The target was single-stranded DNA-binding protein from Actinomycetota.

Target sequence: MAATKNAVKKSEQLEEEVDYSLNDLLLRGRVSAPATTKELPSGDKVVEFRLIVTRAEREGVDTLDIAAWSAKIRKVALTLEGDEWIEVSGSIHRRFWQSPTGVASRWQIEAAEIVRL

Starting antibody Fv, with VH and VL each numbered sequentially: VH: DVQLQESGPSLVKPSQTLSLTCSVTGDTSSIQVWSWIRKFPGNRLEYMGYVYSSGIARYNPSLKSRISITRDTSKNQYYLDLNSVTTEDTATYYCANRDGEYWGQGTLVTVSA VL: DIVLTQSPATLSVTPGNSVSLSCRASQSVRQWLHWYQQKSHESPRLLIKYANKLESGIPSRFSGSGSGTDFTLSINSVETEDFGMYFCQQSYGTVYTFGGGTKLEIK

Predicted complex (target, then binder):
Amino acid sequence: MAATKNAVKKSEQLEEEVDYSLNDLLLRGRVSAPATTKELPSGDKVVEFRLIVTRAEREGVDTLDIAAWSAKIRKVALTLEGDEWIEVSGSIHRRFWQSPTGVASRWQIEAAEIVRL
Amino acid sequence: DVQLQESGPSLVKPSQTLSLTCSVTGDTSSIQVWSWIRKFPGNRLEYMGYVYSSGIARYNPSLKSRISITRDTSKNQYYLDLNSVTTEDTATYYCANRDGEYWGQGTLVTVSA
Amino acid sequence: DIVLTQSPATLSVTPGNSVSLSCRASQSVRQWLHWYQQKSHESPRLLIKYANKLESGIPSRFSGSGSGTDFTLSINSVETEDFGMYFCQQSYGTVYTFGGGTKLEIK
Repeated sequence: MAATKNAVKKSEQLEEEVDYSLNDLLLRGRVSAPATTKELPSGDKVVEFRLIVTRAEREGVDTLDIAAWSAKIRKVALTLEGDEWIEVSGSIHRRFWQSPTGVASRWQIEAAEIVRL
Repeated sequence: DVQLQESGPSLVKPSQTLSLTCSVTGDTSSIQVWSWIRKFPGNRLEYMGYVYSSGIARYNPSLKSRISITRDTSKNQYYLDLNSVTTEDTATYYCANRDGEYWGQGTLVTVSA
Repeated sequence: DIVLTQSPATLSVTPGNSVSLSCRASQSVRQWLHWYQQKSHESPRLLIKYANKLESGIPSRFSGSGSGTDFTLSINSVETEDFGMYFCQQSYGTVYTFGGGTKLEIK
């Protein structure tokens, strides 16, 4: 199996291995409804809203969950109105947490920039 | 009442880095994204890239290994660095807001030995 | 890259007549197509944004139409001040591109 072969070479290649990861999104859509603030048990604040994006090559829309974590982006997000057109630059993350029925997860886009169109 | 002005060298030698500054005055409170565009001899325009106020930049892939667009928001200045220039980088360079409402006057940069 | 092809390359017109300039995209850019004018020794000037929205301060004789891949800039009753270069530009992708331009010149 490839795993055994890789284990022998890992110690020599970890210092030389190139990380090709990229997590970089650009979205344009309309705001579904005004954003809401959520405070986590840690005391951290996040502002959340949904972005509606039409599909390029098929009917329908994607309703995407957007989170704003930094104070700057939270402030902008709280000014957004429903049906307002915006551009979001950011990254996508799968969040995990424990729930009564086991480990749960969802995808959430973290906004680094919000620009009105 | 927004004004942009490009500044920098008008002559750069091959293999050097072309560095330009865009200085912005006026009420920029509604402007979040700034661009660099160049016009080659023969009237061909190329969109080089743009930078958000946060410092996130996006670049034309044809320039990706050579280009850097940065900003200093405290000075209202936006910068273009283009590495390893050749004579084919000879062009008039413009800064503008990304929406295209405001443009600098342009600065001709000649790349010549 | 999204390629924008403008036609014709040169358009000769007598002032007072109307013209249409074509821009075709290599793939759909939806409504993210903009038109600029550039006269000799001047910076580009935004005329039309989002295919058909006239920019503030631009004369109403300019109009835009189209969506997807085929776009038109129309100038109704061309005036002598309208001669110069016209470029289309797309902002659909993360990387923006310009068309090759149409030169509008006096006949």

Every structure and every change in binding described here was computed rather than measured.

## Design 1: VH R98L

The VH R98L variant was compared with the starting antibody, and its predicted binding was worse. VH Arg98, in CDR-H3, had formed a salt bridge with target Glu87. Leucine offered no charge to pair with that carboxylate, a likely reason for the loss, although the variant could not be placed reliably on the target. The starting antibody remained the current lead.

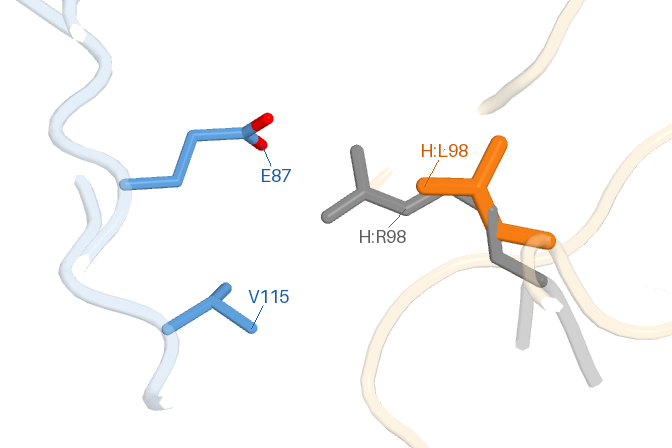
VH R98L near target Glu87 and Val115, with the old side chain gray, the new one orange and target residues blue. Each close-up shows one of several predicted models, with close polar atoms joined by dashes; the text follows the consensus of the predictions, so the two can differ.

## Design 2: VH Y52H

Next came VH Y52H, which was predicted to underperform the current lead. In CDR-H2, VH Tyr52 had hydrogen-bonded to target Glu87 while resting against Ser89, Glu113 and Val115. No dependable structure emerged for the histidine complex. The smaller ring probably could not both cover that surface and reach the carboxylate, and tyrosine stayed.

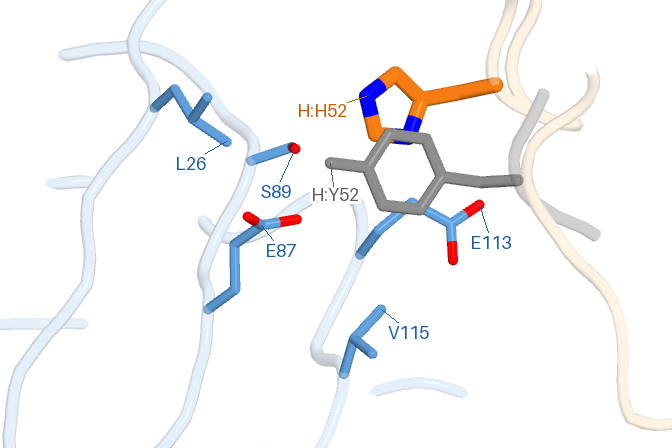
VH Y52H with target Glu87, Ser89, Glu113 and Val115.

## Design 3: VL S91W

Relative to the current lead, VL S91W strengthened the modelled association. This CDR-L3 position hydrogen-bonded to target Arg28 through its backbone, both as serine and as tryptophan. A main-chain bond can survive a large change of side chain, but the unchanged contact did not explain the gain. The substitution was carried forward.

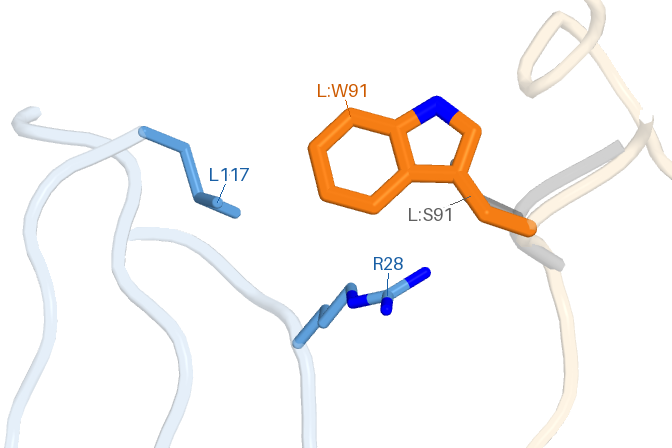
VL S91W with target Arg28 and Leu117.

## Design 4: VH R58F

Following VH R58F, the antibody was expected to bind more weakly. VH Arg58, in CDR-H2, had made a salt bridge with target Asp24, hydrogen-bonded to Ser89 and the Leu25 backbone, and leaned on Leu26. Phenylalanine, with neither a charge nor a side-chain donor, found no lasting contact in their place. Arginine was retained.

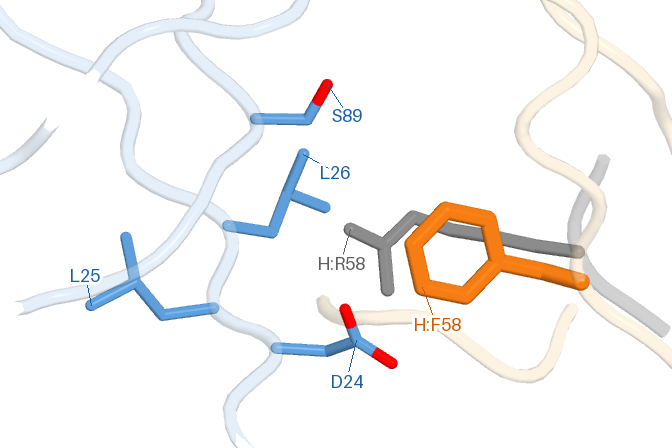
VH R58F with target Asp24, Leu25, Leu26 and Ser89.

## Design 5: VH R98L

VH R98L was assessed again, now against the current lead containing VL Trp91, and its predicted binding was far worse. Here VH Arg98 had paired with target Glu87 while sitting near the like charge of target Arg28. Leucine again left the binding mode uncertain. Any relief from repulsion was apparently outweighed by losing the salt bridge, and the substitution was dropped.

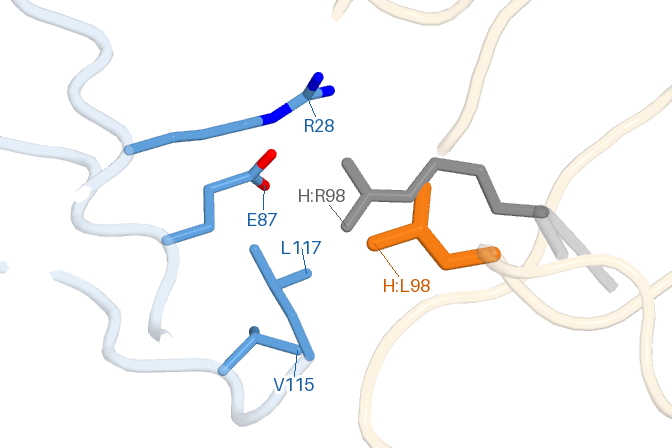
VH R98L with target Arg28, Glu87, Val115 and Leu117.

## Design 6: VH R98E

The next design carried VH R98E and fell far short of the current lead in computed binding. Reversing the charge might have suited target Arg28, but it also put an acid where arginine had paired with target Glu87. With no trustworthy placement of the variant, repulsion between the carboxylates was only an inference. Arginine stayed.

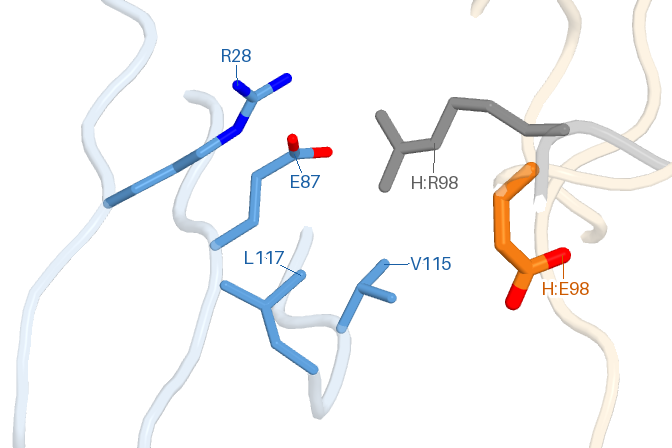
VH R98E with target Arg28 and Glu87.

## Design 7: VH S54H

Compared with the current lead, VH S54H weakened the predicted association. VH Ser54, in CDR-H2, had hydrogen-bonded to target Glu113; histidine instead bonded to target Ser89 and lay against Ala112 and Glu113. Elsewhere, VH Gln32 picked up target Glu113 and VL Tyr50 met target Leu117. However, VH Val33 and Tyr52 came off target Val115, and VH Arg58 lost its bond to target Ser89. The larger ring seemed to make contacts at its neighbours' expense, and it was not kept.

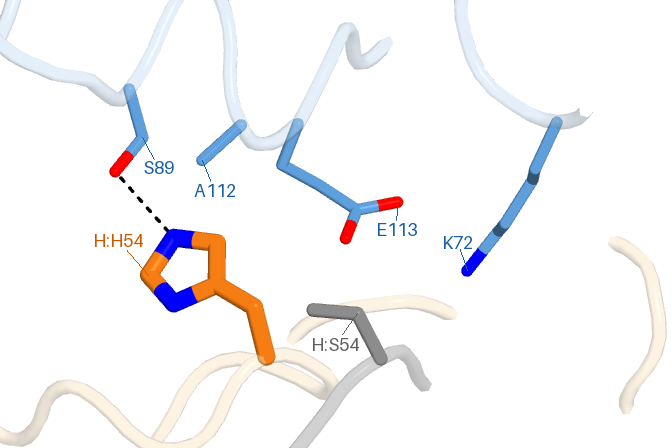
VH S54H with target Lys72, Ser89, Ala112 and Glu113.

## Design 8: VH Y50V

After VH Y50V, the antibody was predicted to bind about as strongly as before. VH Tyr50, in CDR-H2, had only grazed target Leu26, and valine made no consistent contact. Hydrogen bonds appeared from VH Gln32 to the target Arg116 backbone and from VH Ser53 to target Glu113. Meanwhile VL Thr94 left target Leu26, and VL Tyr96 lost its bond to target Arg28. These shifts may have cancelled out, and the current lead stood.

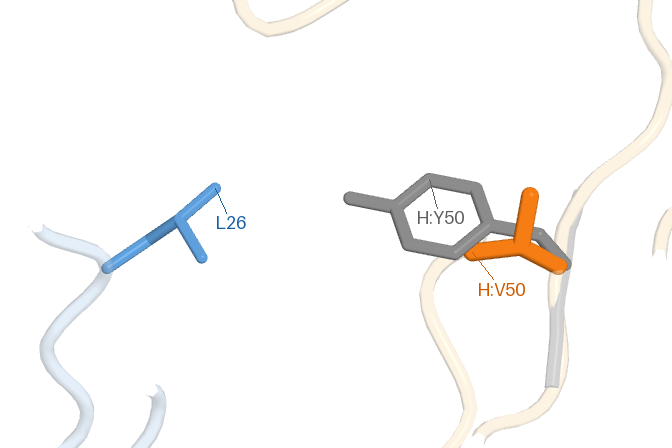
VH Y50V with target Leu26.

## Design 9: VH I56T

The VH I56T variant was weighed against the current lead, and its computed binding was better. VH Ile56, in CDR-H2, had rested on target Ala112. Threonine instead sat against target Glu113 and hydrogen-bonded to it through both backbone and side chain. A smaller branched residue with a hydroxyl plausibly suited this polar stretch of strand better than a hydrocarbon did. This design became the current lead.

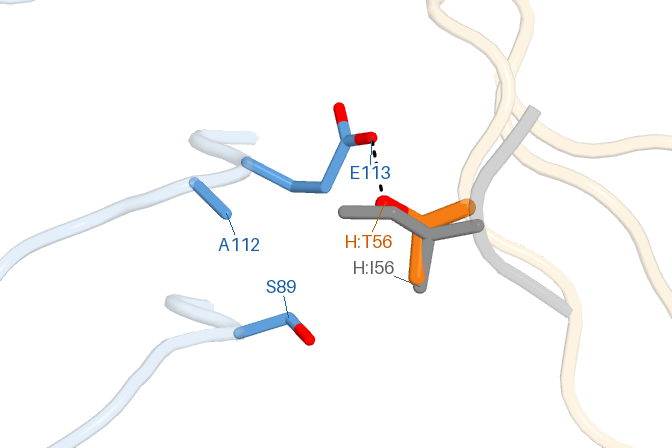
VH I56T with target Ser89, Ala112 and Glu113.

## Design 10: VH Y52D

Then came VH Y52D, which was predicted to bind far less well than the current lead. Aspartate removed the ring that had covered target Ser89, Glu113 and Val115, along with the hydroxyl bonded to Glu87. It also brought a negative charge toward those glutamates. Either change could have hurt, but the complex was too uncertain to tell. Tyrosine was retained.

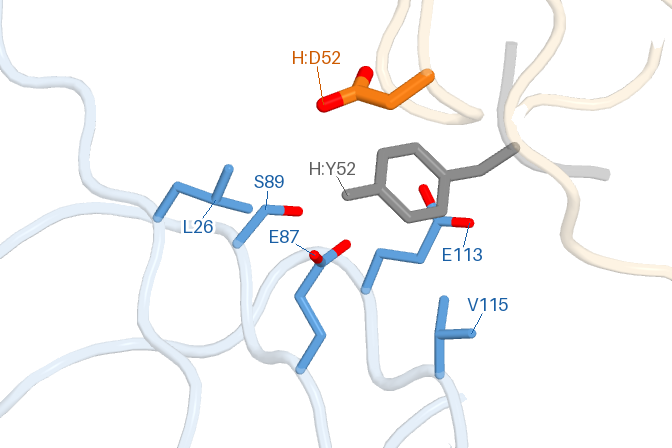
VH Y52D with target Glu87, Ser89, Glu113 and Val115.

## Design 11: VH Q32I

Against the current lead, VH Q32I weakened the computed association. Both glutamine and isoleucine at this CDR-H1 position lay against target Val115. VH Arg58 gained packing with target Leu26, as did VL Trp91 with target Arg28, but VH Thr56 lost its backbone bond to target Glu113. That indirect loss may have mattered, since the local contact offered no explanation. Glutamine stayed.

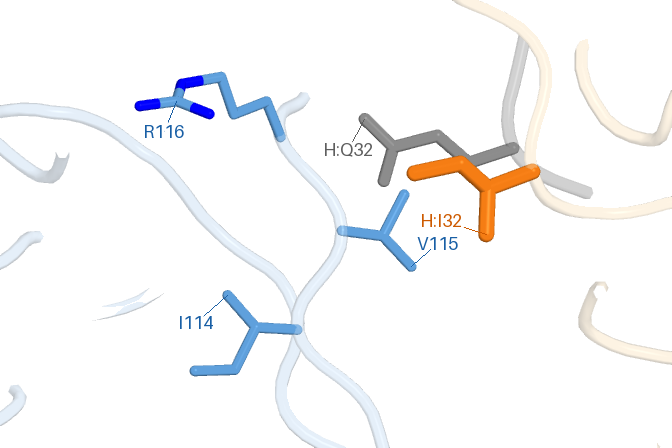
VH Q32I with target Ile114, Val115 and Arg116.

## Design 12: VH S54A

Following VH S54A, the antibody was expected to bind more strongly. The serine hydroxyl's bond to target Glu113 gave way to bonds from the backbones of VH Ala54 and Gly55, and the VH Ser53 backbone engaged target Lys72. The small methyl group probably let CDR-H2 settle where its main chain could do the bonding.

There were apparent costs: framework VH Arg71 came near the like-charged target Lys72, VL Arg30 lost a bond to the target Thr54 backbone, and VL Tyr96 lost its bond to target Arg28. Alanine was carried forward.

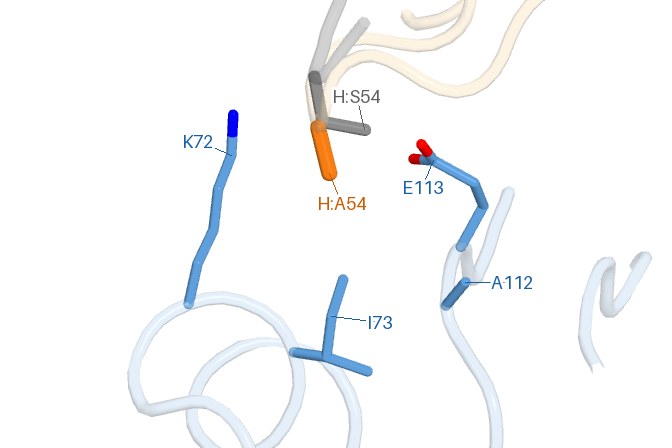
VH S54A with target Lys72, Ile73, Ala112 and Glu113.

## Design 13: VH Q32E

The VH Q32E variant was set against the current lead, and its predicted binding was roughly equivalent. Glutamate, similar in shape to glutamine, kept the contact with target Val115. Lacking the amide donor, it lost the hydrogen bond to the target Arg116 backbone, which suggested that this bond contributed little. The substitution was not adopted.

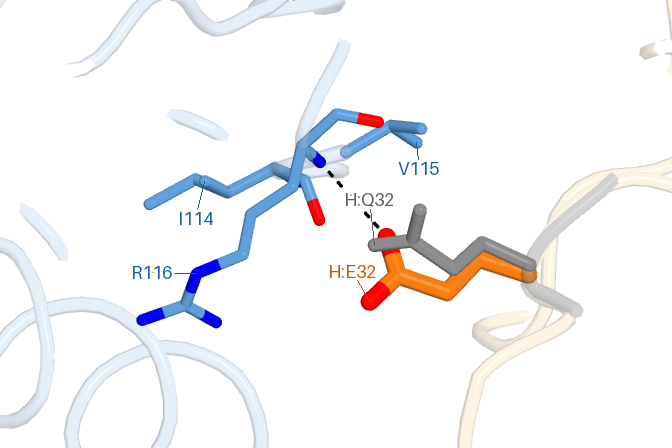
VH Q32E with target Ile114, Val115 and Arg116.

## Design 14: VH Y52L

The following design carried VH Y52L and greatly underperformed the current lead in modelled binding. Of tyrosine's contacts with target Glu87, Ser89, Glu113 and Val115, leucine kept only Glu113. The surrounding loop also lost backbone bonds, from VH Ser53 to target Lys72 and from VH Gly55 and Thr56 to target Glu113. New bonds from VH Gln32 to the target Ile114 backbone and from VL Tyr96 to target Arg28 did not compensate. Tyrosine appeared to position the whole loop, and it stayed.

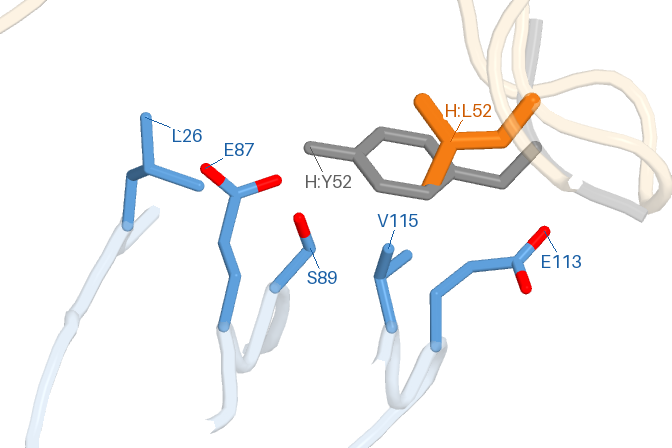
VH Y52L with target Glu87, Ser89, Glu113 and Val115.

## Design 15: VH S53W

Relative to the current lead, VH S53W strengthened the predicted association. Serine at this CDR-H2 position had offered only a backbone bond to target Lys72. Tryptophan spread across Lys72, Ile73 and Val76 on a target helix and hydrogen-bonded to the target Ile114 backbone. The indole likely helped by covering a nonpolar patch while its NH found a partner. The substitution joined the current lead.

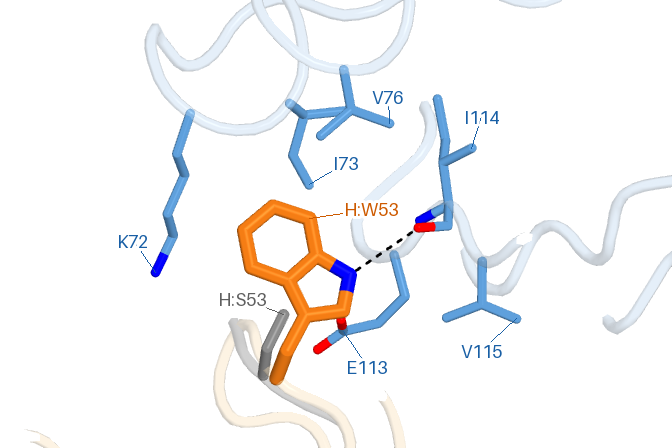
VH S53W with target Lys72, Ile73, Val76 and Ile114.

## Design 16: VH R58Y

With VH R58Y, the antibody was predicted to bind more weakly. Tyrosine preserved the hydrogen bond to target Ser89, and VL Trp91 gained packing against target Arg28, but the salt bridge to target Asp24 was gone. Together with the phenylalanine result, this pointed to the positive charge as the valuable feature. Arginine was kept.

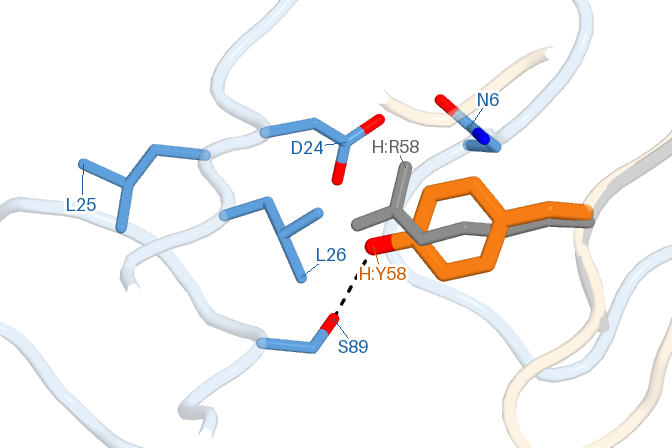
VH R58Y with target Asp24, Leu25, Leu26 and Ser89.

## Design 17: VH Y52N

The VH Y52N variant was compared with the current lead, and its computed binding was far worse. No reliable bound arrangement was found. Asparagine could donate hydrogen bonds, but was probably too short to reach target Glu87 and cover Ser89, Glu113 and Val115 as tyrosine had. Being neutral, it also suggested that charge alone had not explained the aspartate result. The current lead was unchanged.

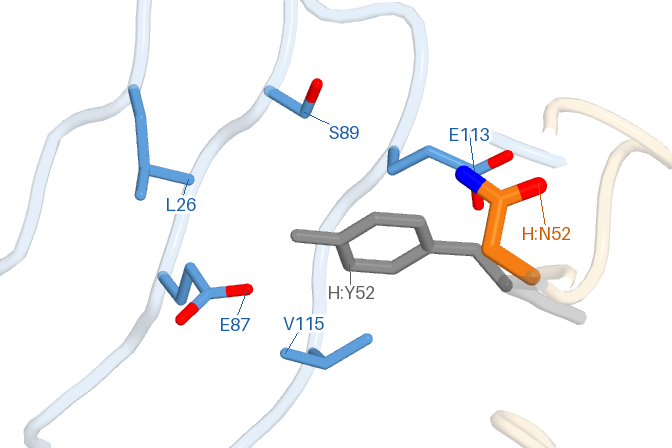
VH Y52N, laid onto the earlier design's pose, with target Glu87, Ser89, Glu113 and Val115.

## Design 18: VH R98H

Next was VH R98H, which was expected to underperform the current lead. Histidine, shorter and mostly uncharged, avoided the like-charge pairing with target Arg28 but only brushed Glu87, where arginine had made a salt bridge. VL Tyr96 gained a bond to target Arg28, while the VL Tyr92 backbone lost its own. As with leucine and glutamate, the missing ion pair was the likely cause, and arginine stayed.

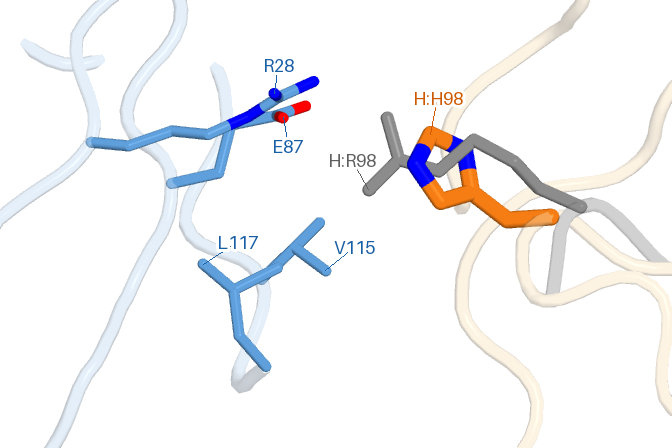
VH R98H with target Arg28 and Glu87.

## What the predictions favored

The best design overall was Design 15, which combined VL S91W with VH S53W, S54A and I56T. It was predicted to bind far better than the starting antibody, with a confidently modelled interface.

Final sequence: VH: DVQLQESGPSLVKPSQTLSLTCSVTGDTSSIQVWSWIRKFPGNRLEYMGYVYWAGTARYNPSLKSRISITRDTSKNQYYLDLNSVTTEDTATYYCANRDGEYWGQGTLVTVSA VL: DIVLTQSPATLSVTPGNSVSLSCRASQSVRQWLHWYQQKSHESPRLLIKYANKLESGIPSRFSGSGSGTDFTLSINSVETEDFGMYFCQQWYGTVYTFGGGTKLEIK

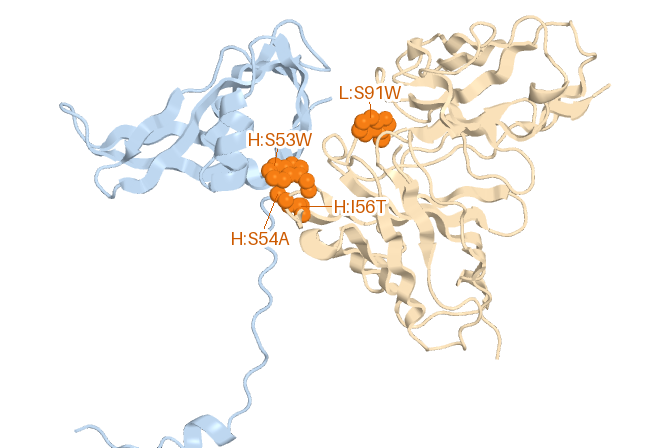
The whole final complex, with the target pale blue, the binder pale orange and side chains that differ from the start as orange spheres.

The predictions favored long, positively charged side chains opposite the target's acids: VH Arg98 for Glu87 and VH Arg58 for Asp24. They also favored tyrosine at VH position 52, with its ring on the target's strands and its hydroxyl at Glu87. Every replacement tried at these positions lowered predicted binding.

Around that tyrosine, they preferred a large aromatic at VH 53 against the target helix, a small residue at VH 54 that let the loop backbone reach target Glu113, and a short hydroxyl-bearing side chain at VH 56. VH 32 accepted glutamine or glutamate beside target Val115. Target Arg28 was held by VL Trp32 and the backbones of VL Trp91 and Tyr92, with tryptophan preferred to serine at VL 91 for reasons that stayed unclear.

On these predictions, the things to avoid were removing either salt bridge, replacing VH Tyr52 with something smaller, putting a bulky ring at VH 54, and trading the polar side chain at VH 32 for isoleucine.